Interviewer: The target is an archaeal HTH arsR-type domain-containing protein: MLTLSFSTLPELARLLSLLGNEQRLAVLGAITVEEKYAREIAEELGISRPLAAIYLRQLEKLGLAEGASLTSDEPPYLRRYYRAVPFEVVLNLDVITSLKRSKDETG

The starting nanobody, numbered sequentially, is: QLQLVESGGGLVQAGGSLRLSCTASGSTGSMGWFRQGPGKEREFVAYIGEAGTVKYYADSVKGRFTISRDNAKNTLYLQMNSLKSEDTAVYYCAARTLSGGFGLVWGKGTRVTVSS

Predicted structure:
């Protein structure tokens, strides 16, 4: 279990905004014990396959899920499956007050 | 065929700073830094997600090292401050590919020596 670190309030706010989606959290929970394909997650959660795939890619880009691709001689010829990255977030007033407000310093 | 090339290693006095860079030959998923000290196993140093939002560090470097990335340049950074002799190691860049399995692609490493 790794504790996530932040340098700025915008970084923390971005993570919390992305995690503040019930279905995205459910998707993350579904891949915690075992690796799964988007179809399996969609069936488990009762959501469309495209939506599950969107949530999984969002979690992957964020860094909370990892994907791997497998090829097959049978349809679907290319499948992507996912596993969760174990993590912990500590959120308290000390964390919030220690983070810098980021400002745009364009030159 | 993804390739990773580290740079920025060298000799530095204890208490000093160094900045490591790692340039990837193409887009990557998550990236990280690992290090291997003399006679030791390779150990995790820091991790950063593809978007650069999620970061975490080994306890031994937390508060002293900062990981970051610039995706427009396909470059990963490690800012190392308040260096200690225990930080002496070969530092390796690692990345997840977007098209392969769960394995990591590794760079060749860059040596950091911290003298007292």
């Amino acid at each position: 279990m790794l504790t996530l670190s932040f340098s700025t309030l915008p970084e923390l706010a971005r993570l919390l905004s992305l995690l503040g989606n019930e279905q995205r959290l459910a998707v993350l929970g579904a891949i915690t014990v075992e690796e799964k394909y988007a179809r399996e997650i969609a069936e488990e959660l009762g959501i469309s396959r495209p939506l599950a795939a969107i949530y999984l890619r969002q979690l992957e880009k964020l860094g909370l899920a990892e994907g791997a691709s497998l090829t097959s001689d049978e349809p679907p010829y290319l499948r992507r499956y996912y596993r969760a990255v174990p993590f912990e977030v500590v959120l308290n007033l000390d964390v919030i007050t220690s983070l810098k407000r980021s400002k745009d310093e364009t030159g | 065929q993804l390739q990773l090339v580290e740079s920025g290693g060298g000799l530095v006095q204890a208490g000093g700073s160094l900045r490591l860079s790692c340039t990837a030959s193409g887009s990557t998923g998550s990236m990280g830094w690992f290090r291997q000290g003399p006679g030791k196993e390779r150990e995790f140093v820091a991790y950063i997600g593809e978007a650069g939002t999620v970061k975490y560090y080994a306890d031994s470097v937390k508060g002293r090292f900062t990981i970051s990335r610039d995706n427009a340049k396909n470059t990963l950074y490690l800012q190392m401050n308040s260096l200690k002799s225990e930080d002496t190691a070969v530092y390796y860049c690692a990345a997840r590919t977007l098209s392969g399995g769960f394995g990591l692609v590794w760079g060749k490493g860059t040596r950091v020596t911290v003298s007292s």

Designer: All structures here, and all gains, losses and unchanged outcomes, are computed rather than measured.

Interviewer: What does Ala51His do in the binder's CDR2 loop?

Designer: It is predicted to bind far worse than the start. Ala51 rests against target Lys61, and their backbones share a hydrogen bond. Histidine yields no reliable model of the complex, perhaps because its ring is too large for that close approach.

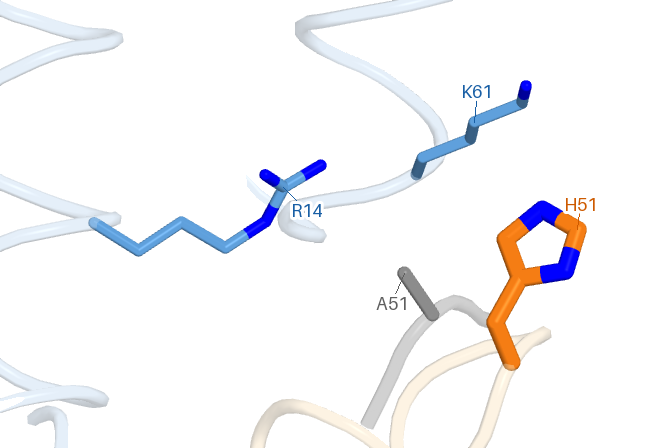
Ala51His near target Arg14 and Lys61, with the old side chain gray, the new one orange and target residues blue. Dashes in these pictures mark polar contacts in a single prediction; the discussion ignores those that don't recur across predictions.

Interviewer: And Ala51Trp/Lys55Tyr?

Designer: This variant is also predicted to bind far worse, and cannot be placed confidently. Tryptophan adds more bulk beside target Lys61, while tyrosine cannot reproduce Lys55's salt bridge to target Glu11. Either could be responsible.

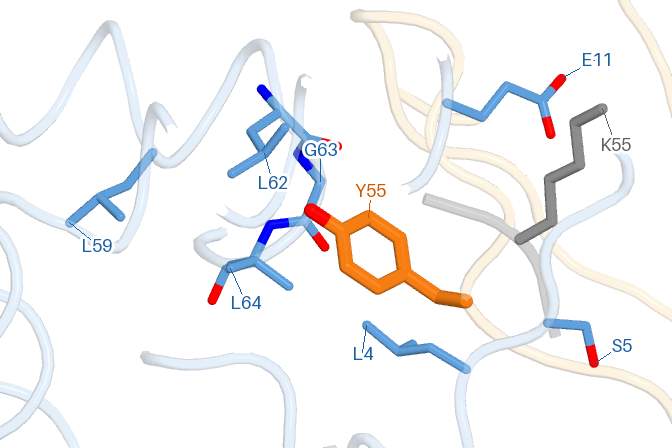
Lys55Tyr overlaid on the earlier pose, near target Leu4, Ser5 and Glu11.

Interviewer: What about Leu98Trp/Phe102Glu, in CDR3?

Designer: Predicted binding is far worse, with no dependable structure. Originally, Leu98's backbone bonds to target Arg80, and Phe102 lies across a target surface including Glu35, Glu66, Ala68 and Tyr81. Putting a carboxylate near those glutamates could be costly, though the tryptophan may contribute.

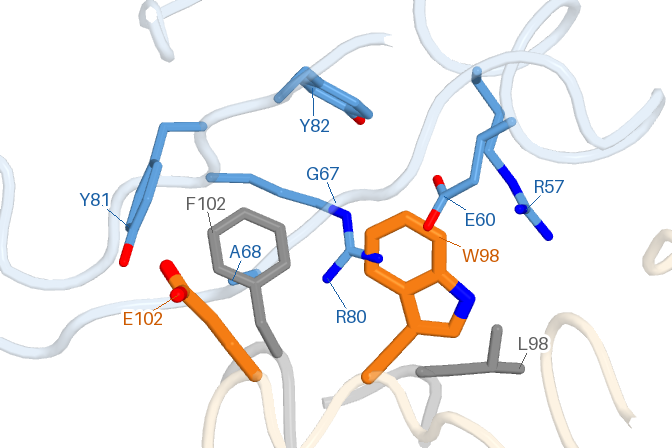
Leu98Trp/Phe102Glu overlaid on the earlier pose, near target Arg57, Ala68, Arg80 and Tyr81.

Interviewer: How does Tyr56Phe/Leu104Tyr fare?

Designer: It is predicted to bind better and becomes the current lead. Phe56 keeps tyrosine's contacts with target Leu2, Thr3 and Leu4 and adds Val85 and Phe87, so losing the hydroxyl may suit this largely nonpolar patch. Tyr104 grazes target Glu66, whereas leucine had no lasting contact. Binder Glu50 and Arg96 also gain hydrogen bonds to the target backbone. The credit cannot be divided between the substitutions.

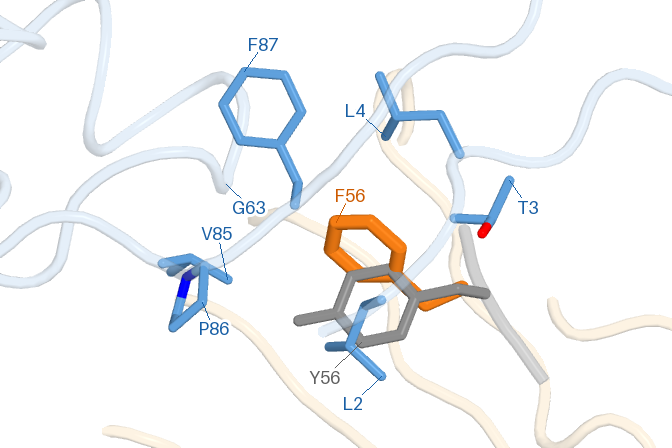
Tyr56Phe among target Leu2, Thr3, Leu4, Val85 and Phe87.

Interviewer: What happens with Glu50Asp/Gly101Val?

Designer: The pair is predicted to bind far worse than the current lead, leaving its placement uncertain. Glu50 forms a salt bridge with target Arg57 that the shorter aspartate might miss. Gly101 skims the target strand from Gly67 to Leu70, where valine may not fit.

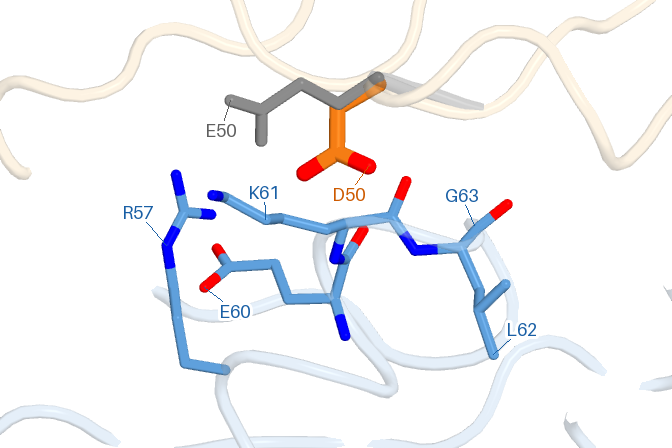
Glu50Asp overlaid on the earlier pose, near target Arg57, Glu60 and Lys61.

Interviewer: And Val54Ile/Ser99Asp?

Designer: Predicted binding is about the same, so the current lead stays. Isoleucine keeps target Leu62 and Leu64 but trades Leu4 for Leu15. Asp99, like serine, only brushes target Ser69 and Arg80. Binder Tyr47 switches its hydrogen bond from target Gly63 to Glu66.

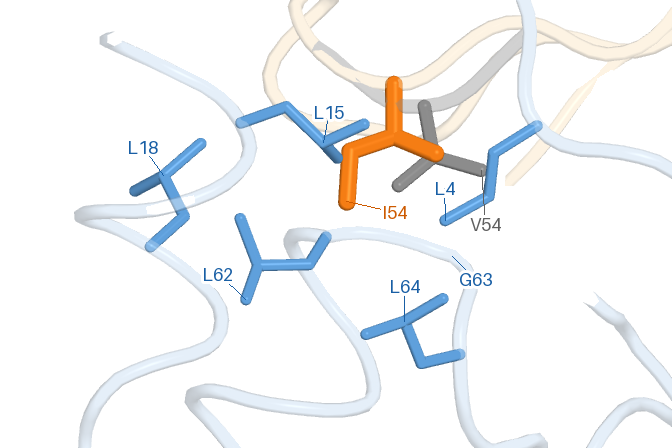
Val54Ile among target Leu4, Leu15, Leu62 and Leu64.

Interviewer: What does Phe56Trp/Phe102Asn give?

Designer: A variant predicted to bind far worse, without a trustworthy pose. Tryptophan may overfill the patch around target Leu4 and Phe87, and asparagine removes the ring that lay against target Tyr81 and Arg83.

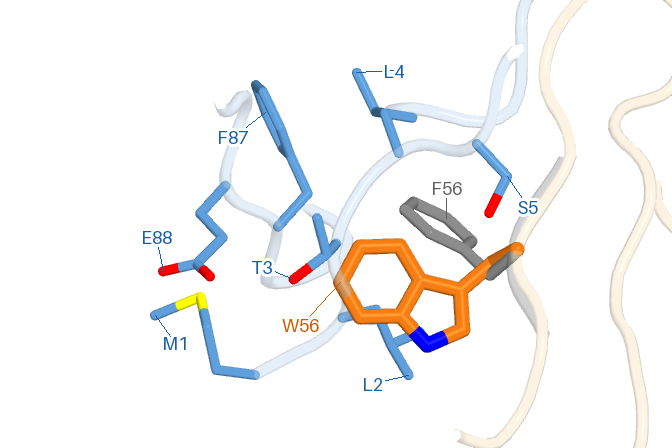
Phe56Trp overlaid on the earlier pose, near target Leu2, Leu4 and Phe87.

Interviewer: And Phe56Met alone?

Designer: That is predicted to bind better, and it joins Tyr104 in the current lead. Methionine retains target Leu2, Leu4 and Phe87 while giving up Thr3 and Val85. The contacts alone do not explain the gain, but a flexible nonpolar chain may settle more comfortably than a rigid ring.

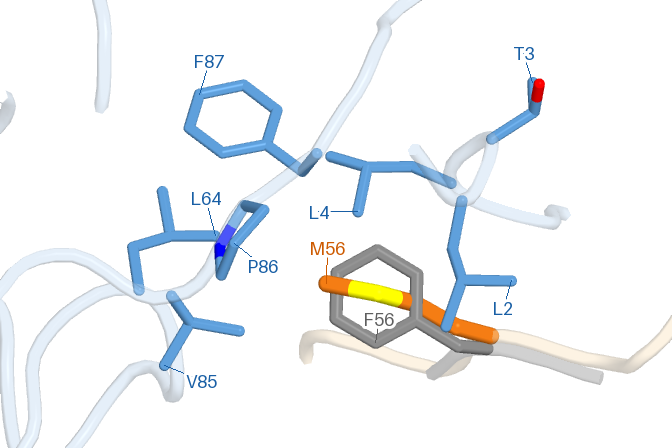
Phe56Met among target Leu2, Leu4, Val85 and Phe87.

Interviewer: What about Gly49Asn, early in CDR2?

Designer: Binding is predicted to be far worse, and no convincing complex emerges. Gly49 lightly touches target Lys61, Leu62 and Gly63, where a helix ends. There may be no room for a side chain, or the binder may need glycine's backbone freedom.

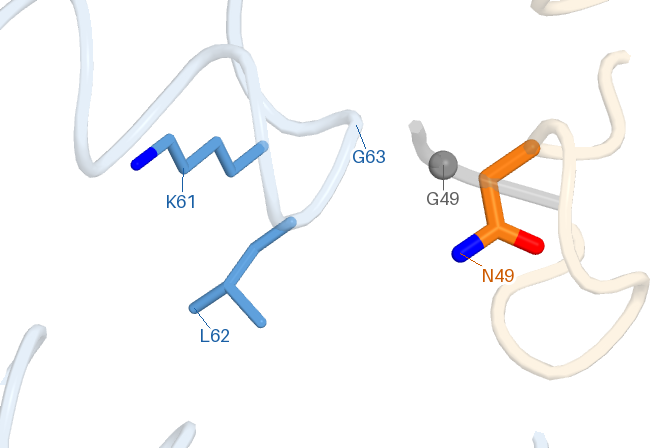
Gly49Asn beside target Lys61, Leu62 and Gly63.

Interviewer: How does Arg96Asn do in CDR3?

Designer: It too is predicted to bind far worse. Arg96 makes a salt bridge with target Glu66 and a hydrogen bond to the backbone of target Gly67. Asparagine lacks both its charge and its reach, a plausible cause, although the variant's structure is too uncertain to inspect.

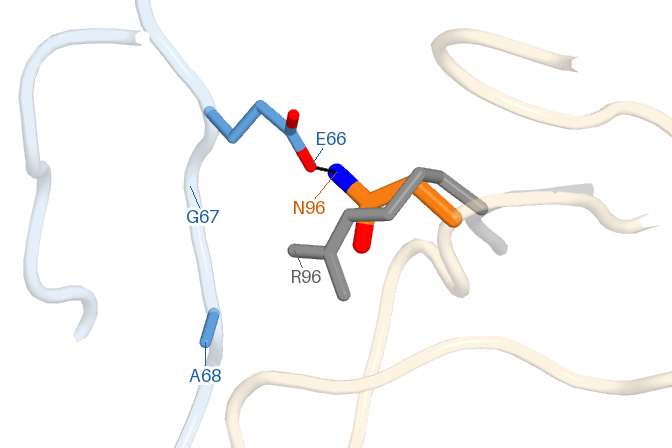
Arg96Asn beside target Glu66, Gly67 and Ala68.

Interviewer: And Lys55Thr/Leu98Arg?

Designer: The prediction is worse binding. Both positions keep their backbone hydrogen bonds, to target Ser5 and Arg80 respectively. Arg98 now leans on target Arg57, bringing its positive charge near both target arginines. Repulsion is a reasonable inference, but threonine's effect is not isolated.

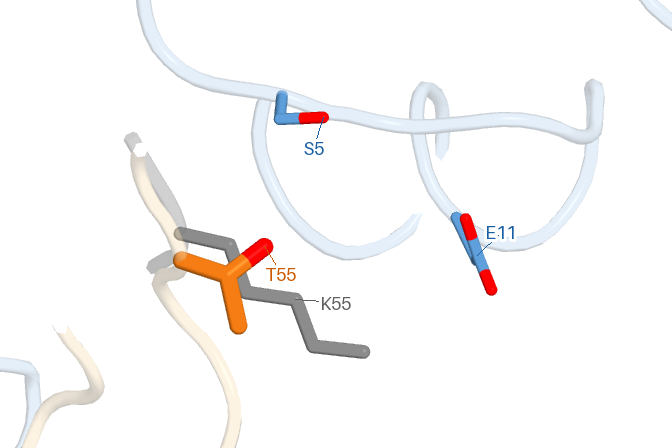
Lys55Thr near target Ser5 and Glu11.

Interviewer: What comes of Thr53Ile/Thr97Asp?

Designer: This variant is predicted to bind better, and both substitutions enter the current lead. Thr53 touched target Leu62, whereas isoleucine meets the target helix at Arg14 and Leu18. Its hydrocarbon plausibly suits the leucine and the arginine's nonpolar stem. Position 97 has no persistent contact before or after, though aspartate could act indirectly.

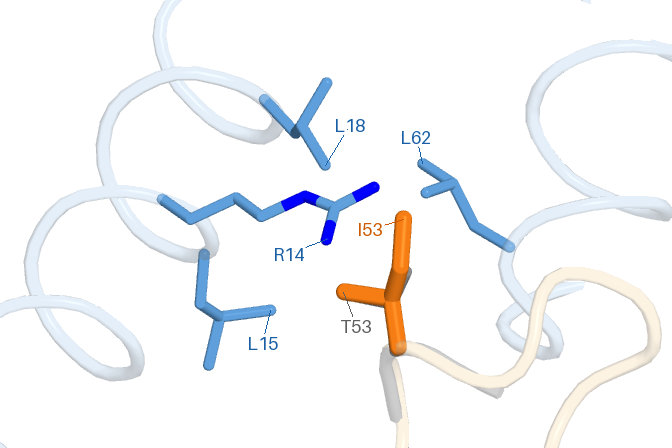
Thr53Ile among target Arg14, Leu15, Leu18 and Leu62.

Interviewer: What about Glu50Asp/Lys55Ser?

Designer: Against the current lead, it is predicted to bind far worse. Ser55 preserves the backbone bond to target Ser5. Asp50 loses the salt bridge to target Arg57 and pairs with Lys61 instead. Both variants containing Asp50 fare poorly, suggesting that glutamate's reach matters, though each carries another substitution.

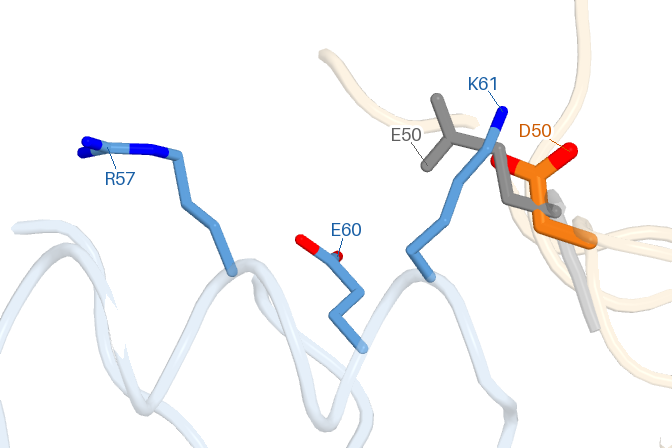
Glu50Asp beside target Arg57, Glu60 and Lys61.

Interviewer: And Val54Leu/Arg96Trp?

Designer: Worse binding is predicted. Leu54 adds target Leu4 to valine's contacts with Leu62 and Leu64. Trp96 still bonds to target Gly67 but cannot form the Glu66 salt bridge, and binder Gly100 loses its backbone bond to target Ser69. Those polar losses may outweigh the extra packing.

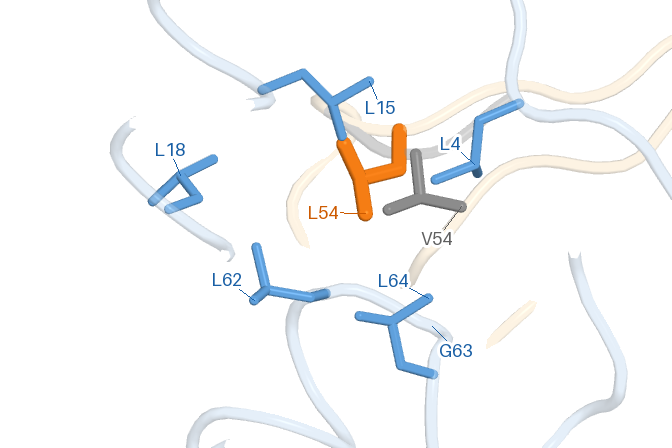
Val54Leu among target Leu4, Leu62 and Leu64.

Interviewer: How about Val54Phe/Arg96Trp?

Designer: That combination is predicted to bind far worse than the current lead. The salt bridge is again absent, while Phe54 spreads across target Leu4, Leu15, Leu18, Leu19, Leu62 and Leu64. Only position 54 differs from the previous variant, so phenylalanine looks less suitable than leucine despite touching more, possibly through crowding.

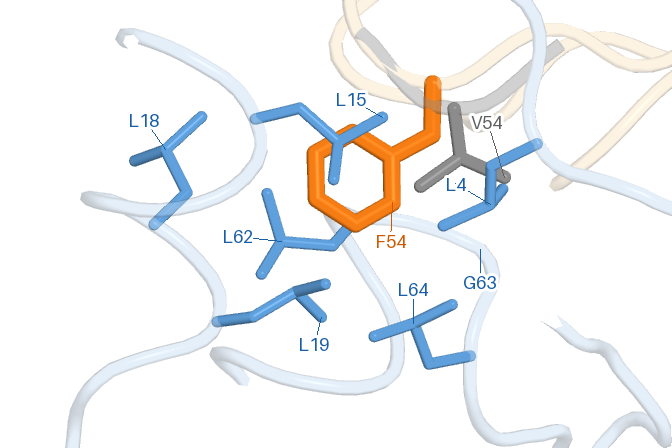
Val54Phe among target Leu4, Leu15, Leu18, Leu19, Leu62 and Leu64.

Interviewer: What does Glu50Arg/Gly100Ile do?

Designer: It makes predicted binding far worse. The charge reversal removes the salt bridge to target Arg57, and Arg50 scarcely reaches target Lys61. Backbone bonds also disappear between Ile100 and target Ser69, and between binder Leu98 and target Arg80, so both binder loops lose attachments.

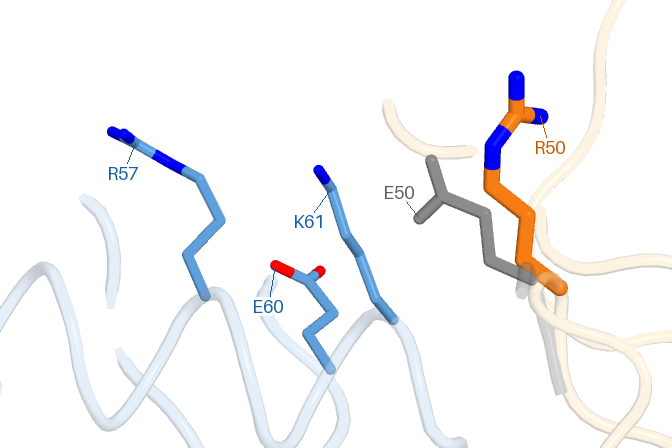
Glu50Arg beside target Arg57, Glu60 and Lys61.

Interviewer: And Tyr47Val/Gly101Ser?

Designer: This one is predicted to bind worse. Tyr47, just before CDR2, rests on target Gly63 and hydrogen-bonds to its backbone, while the short, nonpolar valine does neither. Ser101 only grazes target Ala68, and binder Met56 loses target Phe87. The missing tyrosine is a plausible cause, but serine may share the responsibility.

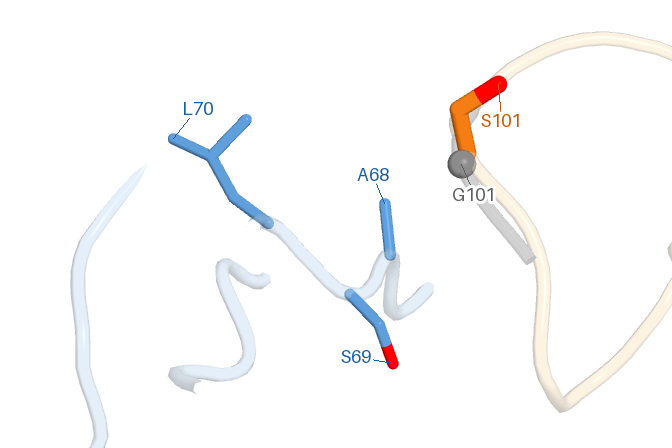
Gly101Ser beside target Ala68, Ser69 and Leu70.

Interviewer: What about Tyr47Thr/Arg96Asn?

Designer: Here the prediction is far worse binding. Thr47 loses contact with target Gly63. Asn96 hydrogen-bonds to target Glu66, but the salt bridge and the bond to target Gly67 are gone. As with Arg96Asn alone, a neutral amide seems a poor replacement for arginine.

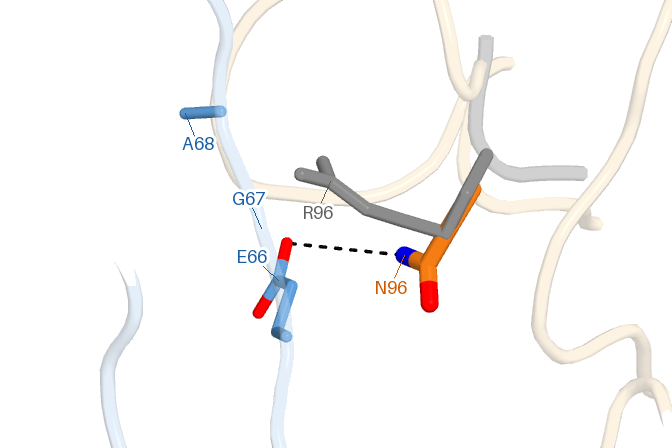
Arg96Asn near target Glu66, Gly67 and Ala68.

Interviewer: Which design is best overall?

Designer: The one carrying Thr53Ile/Tyr56Met/Thr97Asp/Leu104Tyr, which has a confidently modelled interface and is predicted to bind far better than the start: QLQLVESGGGLVQAGGSLRLSCTASGSTGSMGWFRQGPGKEREFVAYIGEAGIVKMYADSVKGRFTISRDNAKNTLYLQMNSLKSEDTAVYYCAARDLSGGFGYVWGKGTRVTVSS

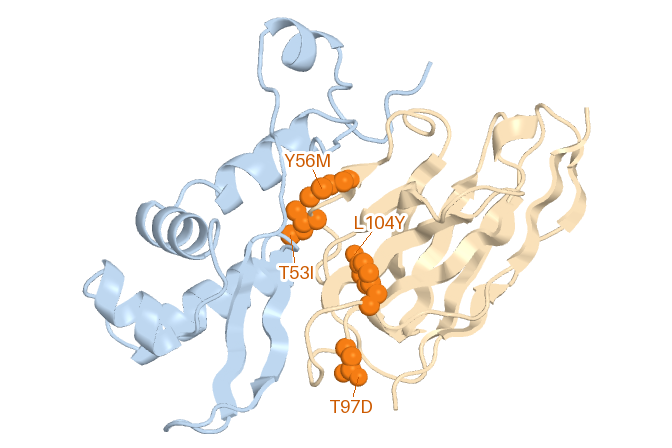
The final complex, with the target pale blue, the binder pale orange and side chains that differ from the start as orange spheres.

Interviewer: So what does this target want from a binder?

Designer: The predictions favor moderately sized nonpolar side chains against its leucine-rich surface. Methionine at binder position 56, facing target Leu2, Leu4 and Phe87, has the clearest support. Valine or isoleucine suits position 54, and isoleucine at 53 is favored together with Asp97.

They also favor long charged side chains, with Glu50 reaching target Arg57 and Arg96 reaching target Glu66. Tyr47 against target Gly63 and Phe102 against target Tyr81 and Arg83 look worth keeping, though, like Glu50, they change only alongside other positions. The same goes for the backbone bonds from binder positions 55, 98 and 100 to target Ser5, Arg80 and Ser69.

The predictions disfavor extra bulk at binder Gly49 and Ala51, phenylalanine at 54 and loss of the charge at 96. Less certainly, they argue against a positive charge at 98 and against replacing the glycines at 100 and 101.